An arginine on a loop of the target, an endonuclease VII domain-containing protein, stands out at this site: it offers a binder a positive charge, a long side chain to lie against and a backbone open to hydrogen bonding. The binder is a helical miniprotein of 93 residues. All structures and binding effects described here are computed, and none is measured.

Target sequence: MTHHRAKRAATKAKSHARYVQNTYKLPPGMYPAILAAQGGRCYICQRASGRARMLAVDHDHSCCPGGESCGKCVRSLLCSPCNQLLGHLRDDVEALRRAVVVIRDKPAQAVINSLN

Starting binder: MTEKQKEFLEELMDIYEAMAQRKGNGFDYDVKADEIYEKYEDILDDEAMDAFEALADMLSNYNPGLMSEDELDEVLKKVSELLNVLIYLLRNQ

Computed backbone of the complex, before any changes:
């Protein structure tokens, strides 16, 4: 099983590297290098390692609309839920800044306290 | 089935039961799938691993705050089907 499992993993890694190169214009070896630079985890949540599912290659859709990248607009490697989170917020940095305020400060509490 | 295979299935069944109760979310389940992969990869052949990877995809898409009841029920149905596939494959491995 050990030899078979290692061979399966190597084949999947080669296929994934081809896909990443064709779709995101990142040469072989670049995806693992970016992953290592991110600590082996999703850039945003720092929890998902991409073991069961390879991390998504996220890119700036204002540069390259659609599912392919020119290679110069790749931003990071993200798990599917975090990648979808950016999509729901339409990459709006100001919305993300407000989300930080929501979590950190609970702004409704100032209102609740002033009306009690 | 071996004890480790039973443990693997029990962890997945616990997630399924939590999903049936509308507990949890895809963010946490995506991380759990990575942990389960690392712990149990040595007992999964190619077919079982493919089924597990499909299951992990379904788990990461579980978003009860953003999905209708019909969409949530569809995800649960797919997870149940993949669990049955895994049981069959582990018994025949």
């Amino acid at each position: 099983m050990t030899h078979h499992r290692a061979k399966r993993a190597a084949t999947k890694a080669k296929s994934h590297a081809r896909y990443v190169q064709n779709t995101y214009k990142l040469p072989p070896g670049m995806y693992p290098a970016i992953l290592a630079a991110q600590g082996g985890r999703c850039y945003i949540c720092q929890r998902a390692s991409g073991r069961a599912r390879m991390l998504a290659v996220d890119h700036d859709h204002s540069c390259c609309p659609g599912g392919e990248s020119c290679g110069k607009c790749v931003r990071s490697l993200l798990c599917s839920p975090c990648n979808q989170l950016l999509g729901h917020l339409r990459d709006d940095v100001e919305a993300l800044r407000r989300a930080v305020v929501v979590i950190r400060d609970k702004p409704a509490q100032a209102v609740i306290n002033s009306l009690n | 089935m071996t004890e480790k295979q039973k443990e693997f299935l029990e962890e997945l069944m616990d997630i399924y039961e939590a999903m049936a109760q509308r507990k949890g979310n895809g963010f946490d389940y995506d991380v759990k799938a990575d942990e389960i992969y690392e712990k149990y990869e040595d007992i999964l052949d190619d077919e079982a691993m493919d089924a597990f990877e499909a299951l992990a995809d379904m788990l990461s898409n579980y978003n009860p705050g953003l999905m209708s009841e019909d969409e949530l029920d569809e995800v649960l149905k797919k997870v149940s089907e993949l669990l049955n596939v895994l049981i069959y494959l582990l018994r025949n491995q």

That arginine is R51, in a target loop running from R47 to R53. The binder's second helix lies along this loop and reaches target P81 and C82. Its third helix presents acidic side chains to target R8, K12 and R53. Each candidate is made from the working design, meaning the best so far, and is compared with it.

## Candidate 1: F27Y/D28N

F27Y/D28N is expected to weaken the complex with the target. In the binder's second helix, F27 rests against target P81 and C82, and D28 forms a salt bridge with target R47. The mutations add a hydroxyl at a nonpolar contact and remove a charge, and either could be costly. The candidate cannot be placed reliably on the target, so its new contacts are unknown. The starting binder remains the working design.

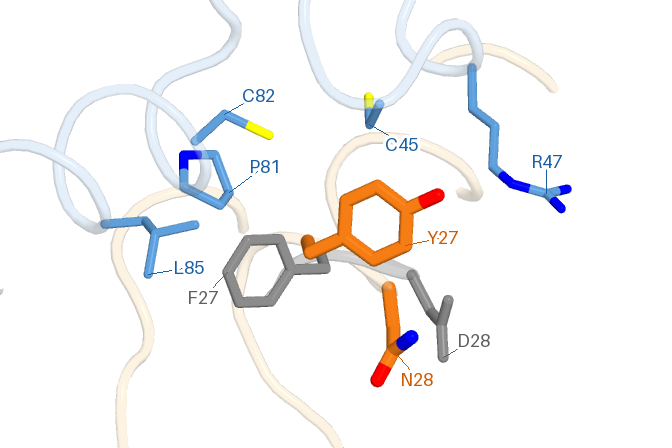
F27Y/D28N, with old side chains in gray, new ones in orange and target residues, including R47, P81 and C82, in blue. The close-ups each come from a single predicted structure, whose polar contacts are dashed; the description keeps to bonds found in a majority of the models.

## Candidate 2: E53D/L66I

Here E53D/L66I is examined, and predicted binding is diminished. Binder E53, in the third helix, pairs with target R8 and K12, while binder L66, in a loop, leans on target H88. A shorter acid may fall short of those partners, and isoleucine branches closer to the backbone than leucine. With no dependable model of the complex, neither explanation can be checked. Both mutations are dropped.

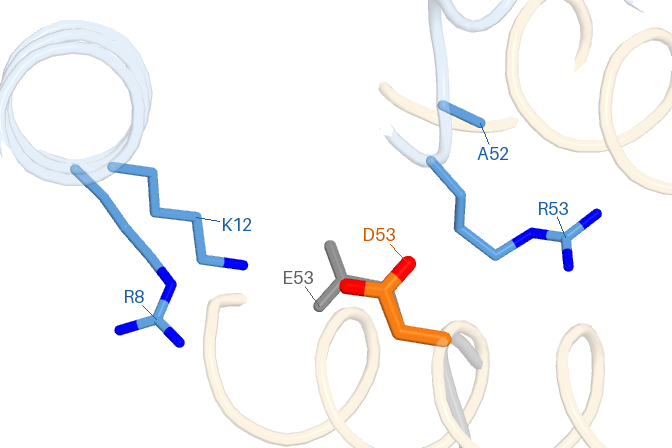
E53D beside target R8, K12, A52 and R53.

## Candidate 3: D28W/D34T

Assessed with D28W/D34T, the binder is predicted to underperform the working design. Binder D34, in the second helix, hydrogen bonds to the target backbone from S49 through A52. A carboxylate suits such a run of backbone amides, and threonine probably cannot replace it. Tryptophan at binder position 28 also gives up the charge facing target R47. The new binding geometry is uncertain, and the pair is set aside.

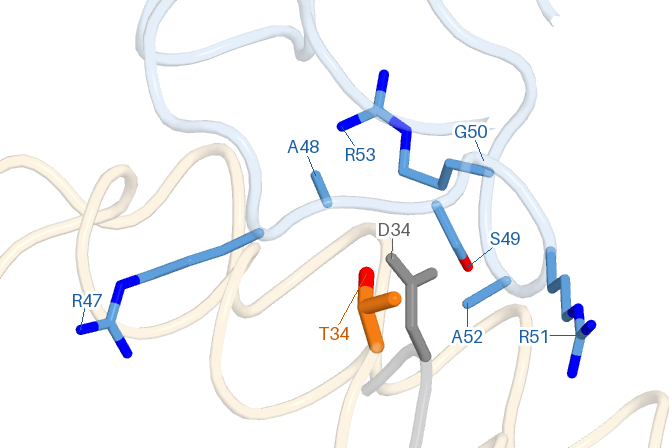
D34T and the target loop from R47 to R53.

## Candidate 4: D34S/D46E

Taken as a pair, D34S/D46E is predicted to make the binder hold the target less tightly. Serine offers the target loop only a small, neutral hydroxyl. Binder D46, in the third helix, hydrogen bonds to target H4 and pairs with target R8; glutamate keeps the charge but carries it farther out. No trustworthy arrangement emerges to show which change matters, and neither is kept.

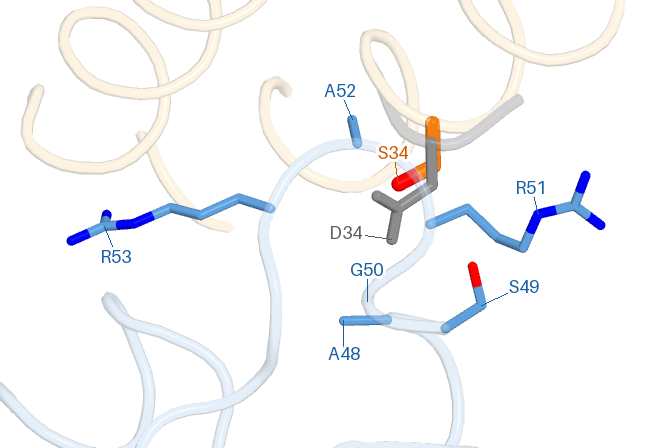
D34S with target S49, G50, R51 and A52.

## Candidate 5: E53D/D57E

Calculations indicate that E53D/D57E disfavors complex formation. These third-helix acids form salt bridges in the working design, E53 with target R8 and K12, and D57 with target R53. One is shortened and the other lengthened with no change in net charge, which suggests that placement matters too. The new contacts are unresolved, and the working design stands.

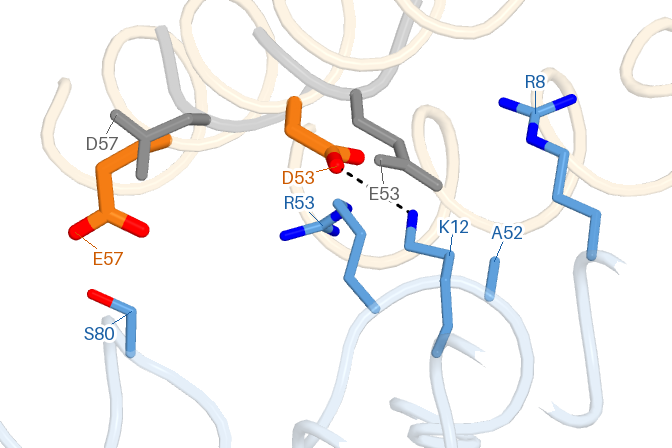
E53D/D57E near target R8, K12, R53 and S80.

## Candidate 6: E38L/E53Y

The call for E38L/E53Y is that predicted binding is down. Binder E38, in the second helix, lies against target R51 and pairs with its charge, while binder E53 serves target R8 and K12. Leucine and tyrosine cannot form those salt bridges, a plausible cost on so basic a surface, although the model gives no firm placement. The candidate is discarded.

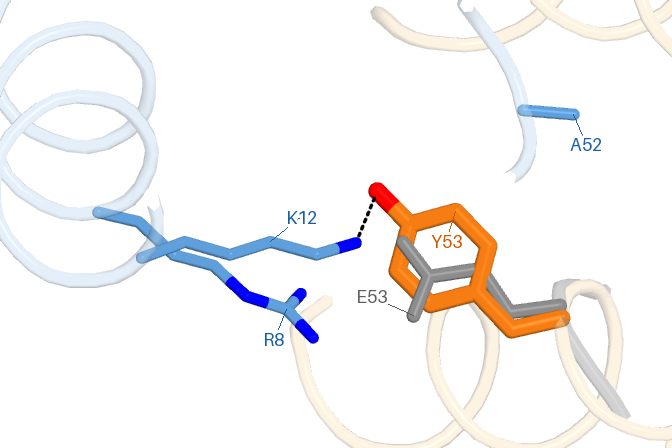
E53Y with target R8, K12 and A52.

## Candidate 7: M49L

M49L is expected to strengthen the complex. Methionine at this third-helix position touches target R8, whereas leucine lies against both R5 and R8 of the target. Arginine has a nonpolar stretch below its charged tip, and the branched, less flexible leucine may fit against those stretches better. As the only mutation, M49L earns the credit, and it enters the working design.

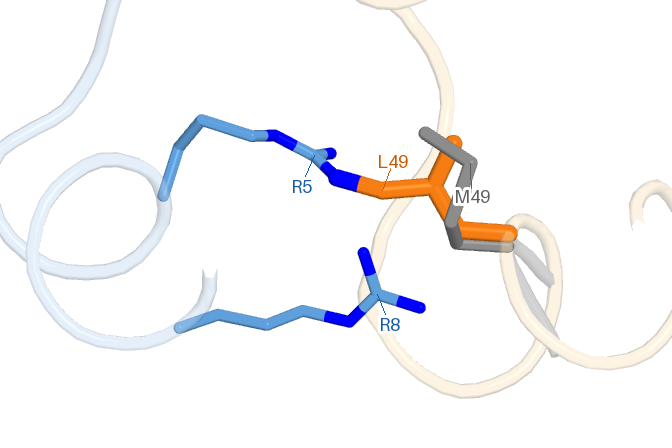
M49L next to target R5 and R8.

## Candidate 8: D28F

When D28F is examined, computed binding is diminished. The binder's salt bridge to target R47 disappears, and phenylalanine finds no lasting contact in exchange. This isolates position 28, previously changed only in pairs, and suggests that its charge is worth more than added nonpolar surface. D28 stays.

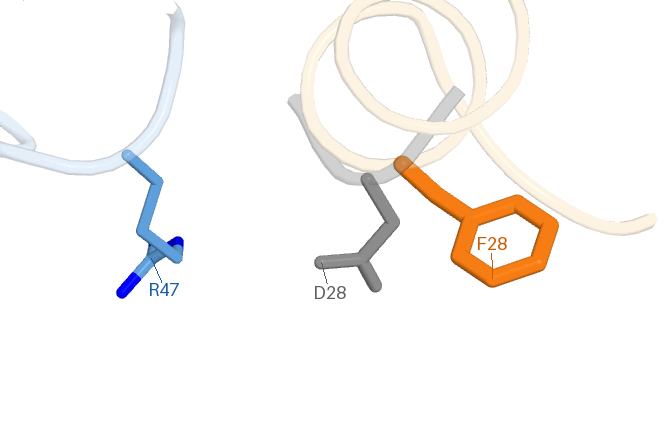
D28F and target R47.

## Candidate 9: L49E/E53Y

With L49E/E53Y, the binder is predicted to underperform the working design. It exchanges the leucine lying against target R5 and R8 for an acid, and loses the acid paired with target R8 and K12. Moving the negative charge one helical turn does not appear to make up for these losses, but the bound structure is too uncertain to say why. Neither mutation is retained.

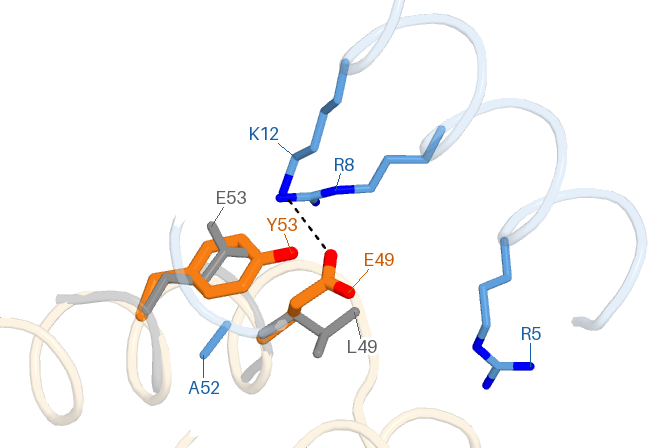
L49E/E53Y among target R5, R8, K12 and A52.

## Candidate 10: D46N/E53R

The D46N/E53R variant may well bind about as tightly as the working design, according to the prediction. Binder N46 replaces a salt bridge to target R8 with a hydrogen bond. The new binder arginine loses the pairing with target R8 and K12 and sits near the like charge of K12, but it hydrogen bonds to the backbone of target A52 and rests against target R53.

Elsewhere, binder D30 gains a salt bridge to target R53, and binder E41 and L44 gain backbone hydrogen bonds to target R8. The bridges from binder E41 to target R51 and from binder D50 to target R8 are lost. Gains and losses seem to cancel, and the working design is unchanged.

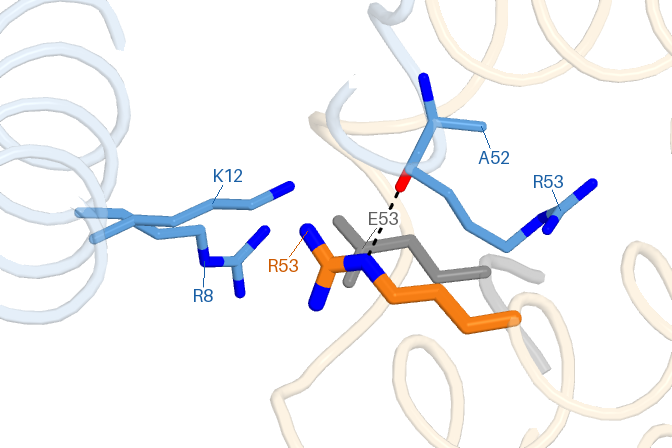
Binder mutation E53R with target R8, K12, A52 and R53.

## Candidate 11: D30T/E38D

Calculations indicate that D30T/E38D strongly favors complex formation. In the second helix, binder D30 sits against target P81, while its threonine replacement only grazes target A48, C79 and P81. Binder D38 keeps both the packing and the salt bridge that glutamate makes with target R51.

These contacts do not explain so large a gain. Removing a charge beside a mostly nonpolar patch could help, as could holding target R51 with a less flexible acid, but the effects are not separated. Both mutations join M49L in the working design.

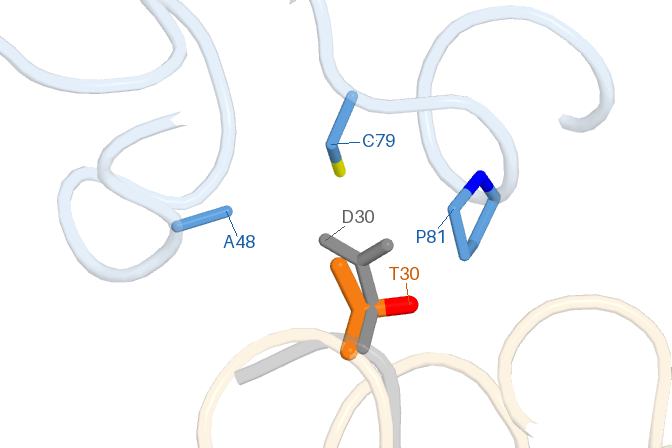
D30T beside target A48, C79 and P81.

## Candidate 12: V31D/E41A

For V31D/E41A, the call is that predicted binding is sharply down. Binder V31, in the second helix, nestles against target R47 and A48. Aspartate there pairs with R47 but leaves A48, while binder D28 loses its own bridge to R47 and binder D34 loses its packing against target S49 and G50. In the binder's loop, A41 makes a backbone hydrogen bond to target R5 but lacks glutamate's salt bridge to target R51. The added acid seems merely to displace an existing partner, and the pair is rejected.

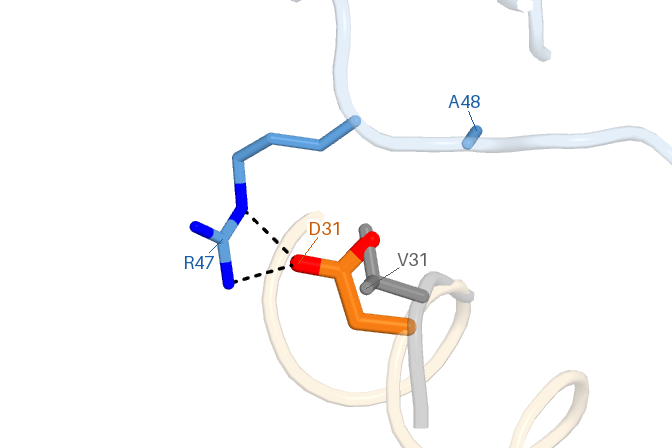
V31D with target R47 and A48.

## Candidate 13: E53V

E53V is expected to weaken the complex. Valine cannot pair with target R8 and K12, and it only brushes target A52 and R53. Binder L49 also loses contact with target R8. The likely cost is giving up salt bridges without the compensating contacts seen with D46N/E53R. The working design keeps E53.

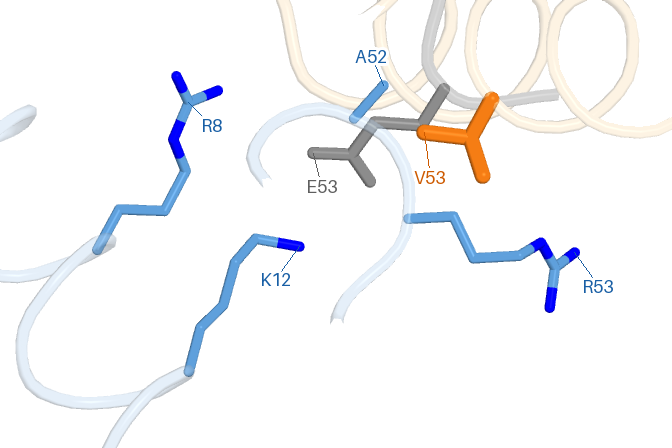
E53V near target R8, K12, A52 and R53.

## Candidate 14: D28N/L44F

Here D28N/L44F is examined, and modelled binding is greatly diminished. Binder N28 retains only a faint contact with target R47 in place of the salt bridge. At binder loop position 44, the backbone hydrogen bond to target R5 survives, but binder E53 loses its bridge to target R8. The lost charge fits the result for D28F, though the bulky ring at 44 may contribute. Neither change carries forward.

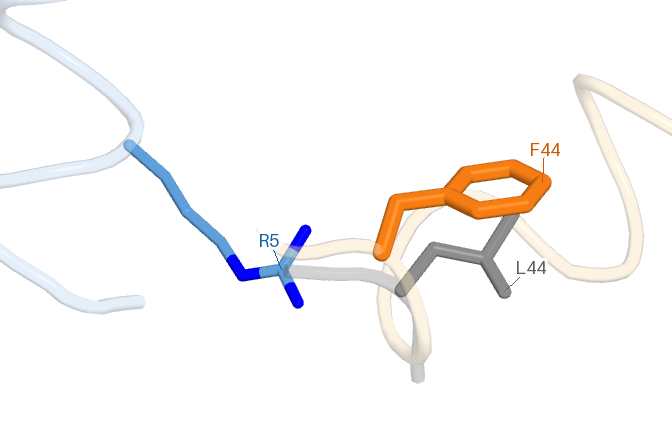
L44F and target R5.

## Candidate 15: V31Q/D50E

Assessed with V31Q/D50E, the binder is predicted to fall far short of the working design. Binder Q31 touches target R47 and hydrogen bonds to it, but lacks valine's contact with target A48. In the third helix, binder D50 pairs with target R8, whereas the longer E50 has no stable partner. Binder E53 loses R8 as well. Either site could account for the drop, and both mutations are left behind.

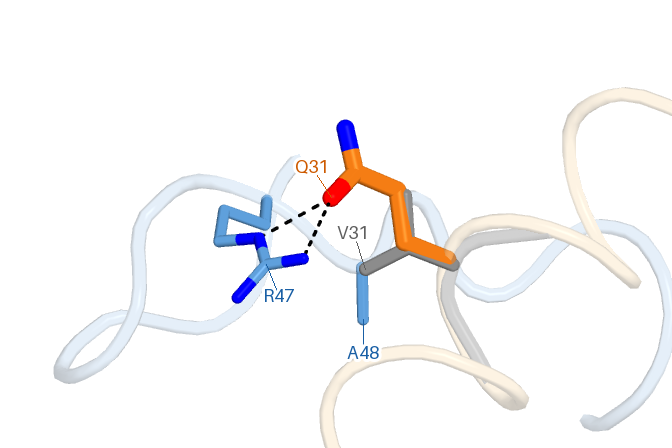
V31Q beside target R47 and A48.

## Candidate 16: V31F/E53L

Taken as a whole, the V31F/E53L variant is expected to bind far less tightly than the working design. Binder F31 reaches target C45 as well as R47 and A48, while binder L53 trades salt bridges to target R8 and K12 for contact with target A52. Binder D28 loses its bridge to target R47, and binder D34 no longer fits closely against target S49 and G50, perhaps because the ring crowds the loop. New hydrogen bonds from binder D34 and N61 to target S49 and S80, respectively, apparently do not compensate. The pair is dropped.

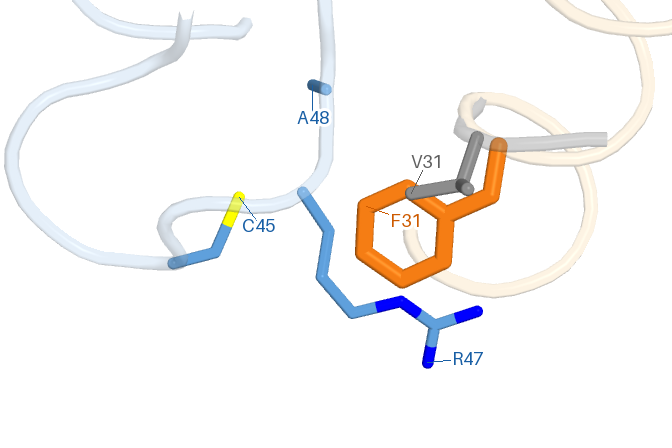
V31F with target C45, R47 and A48.

## Candidate 17: D38F

Calculations indicate that D38F disfavors complex formation. Phenylalanine still lies against target R51, and binder D34 gains a hydrogen bond to target S49, but the salt bridge from position 38 is gone. Aromatic rings can interact well with arginine, yet this one seems a poorer partner than an acid. D38 is retained.

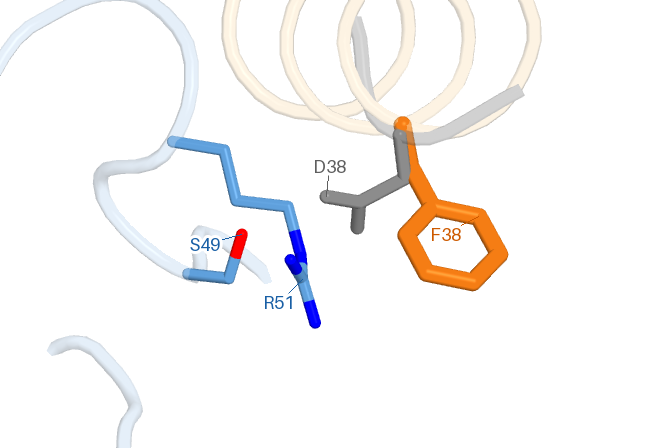
D38F next to target S49 and R51.

## Candidate 18: G26A/L44M

The call for G26A/L44M is that predicted binding is up. Binder G26, in the second helix, hardly reaches target P81, whereas alanine settles against it and is also generally better at stabilizing a helix. Binder M44 keeps the backbone hydrogen bond to target R5, and binder E41 gains packing against that arginine. Either mutation could supply the benefit, and both enter the working design.

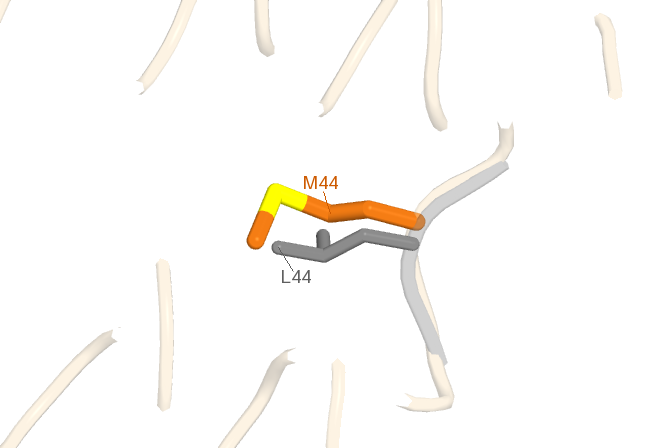
L44M, with no target residue near enough to be drawn.

## Candidate 19: A56G

A56G is expected to weaken the complex. Binder A56, in the third helix, makes only glancing contact with target A52 and R53, and glycine makes none that persists. So small a contact explains little, and the cost may come instead from a more flexible helix. A56 stays.

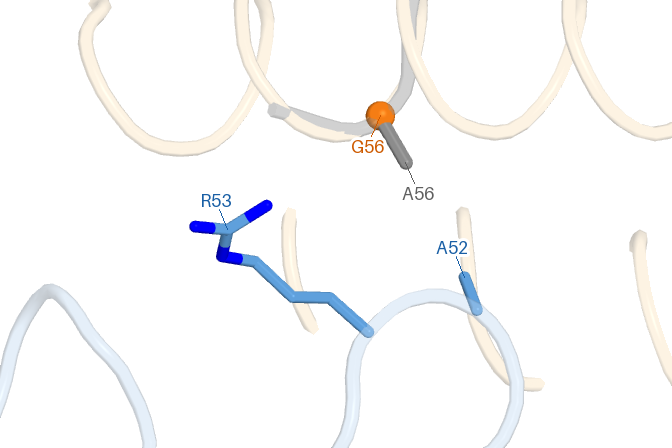
A56G near target A52 and R53.

## The resulting design

The best design overall is candidate 18, which carries G26A/D30T/E38D/L44M/M49L. It is predicted to bind far better than the starting binder, and its interface is modelled with confidence.

Final binder: MTEKQKEFLEELMDIYEAMAQRKGNAFDYTVKADEIYDKYEDIMDDEALDAFEALADMLSNYNPGLMSEDELDEVLKKVSELLNVLIYLLRNQ

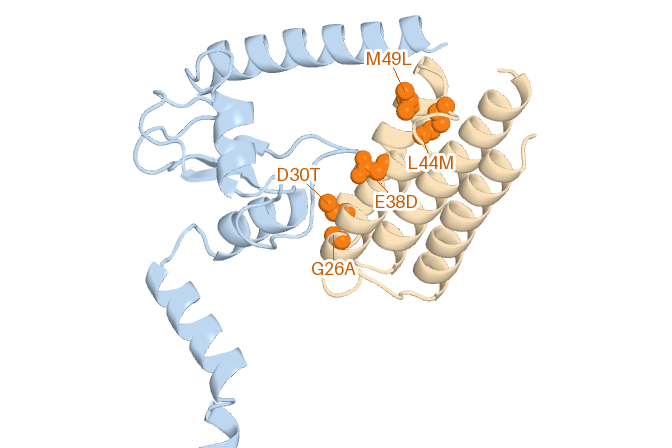
The whole final complex, with the target in pale blue, the binder in pale orange and the side chains that differ from the start as orange spheres.

The predictions favor a binder that meets this basic surface with carefully placed acids. Along the target loop, binder D28 pairs with R47, binder D34 holds the backbone from S49 to A52, and binder D38 and E41 pair with R51. At the target's first helix, binder D50 engages R8, and binder E53 engages R8 and K12. Single mutations support the acids at 28, 38 and 53, while the case for the others rests on contacts and paired changes. The acid at 53 is replaceable in at least one setting, since D46N/E53R breaks even with a rearranged interface.

Between the charges, the predictions favor uncharged side chains that fit closely: binder A26, F27 and T30 around target P81, valine at binder position 31 against target R47 and A48, and leucine at 49 against target R8. Of the retained mutations, only M49L is shown to help by itself. The binder's loop holds target R5 through backbone hydrogen bonds at 41, 42 and 44, and binder N61 adds a hydrogen bond to target Q84.

The predictions argue against phenylalanine in place of the acids at binder positions 28 and 38, valine at 53 and glycine at 56. They also counsel caution with charged or larger residues at 31, each of which comes with a large loss, though always alongside another mutation. Swaps between aspartate and glutamate should not be assumed harmless: they feature in the largest predicted gain and in several losses, so each acid's length is best chosen for the target residue it has to reach.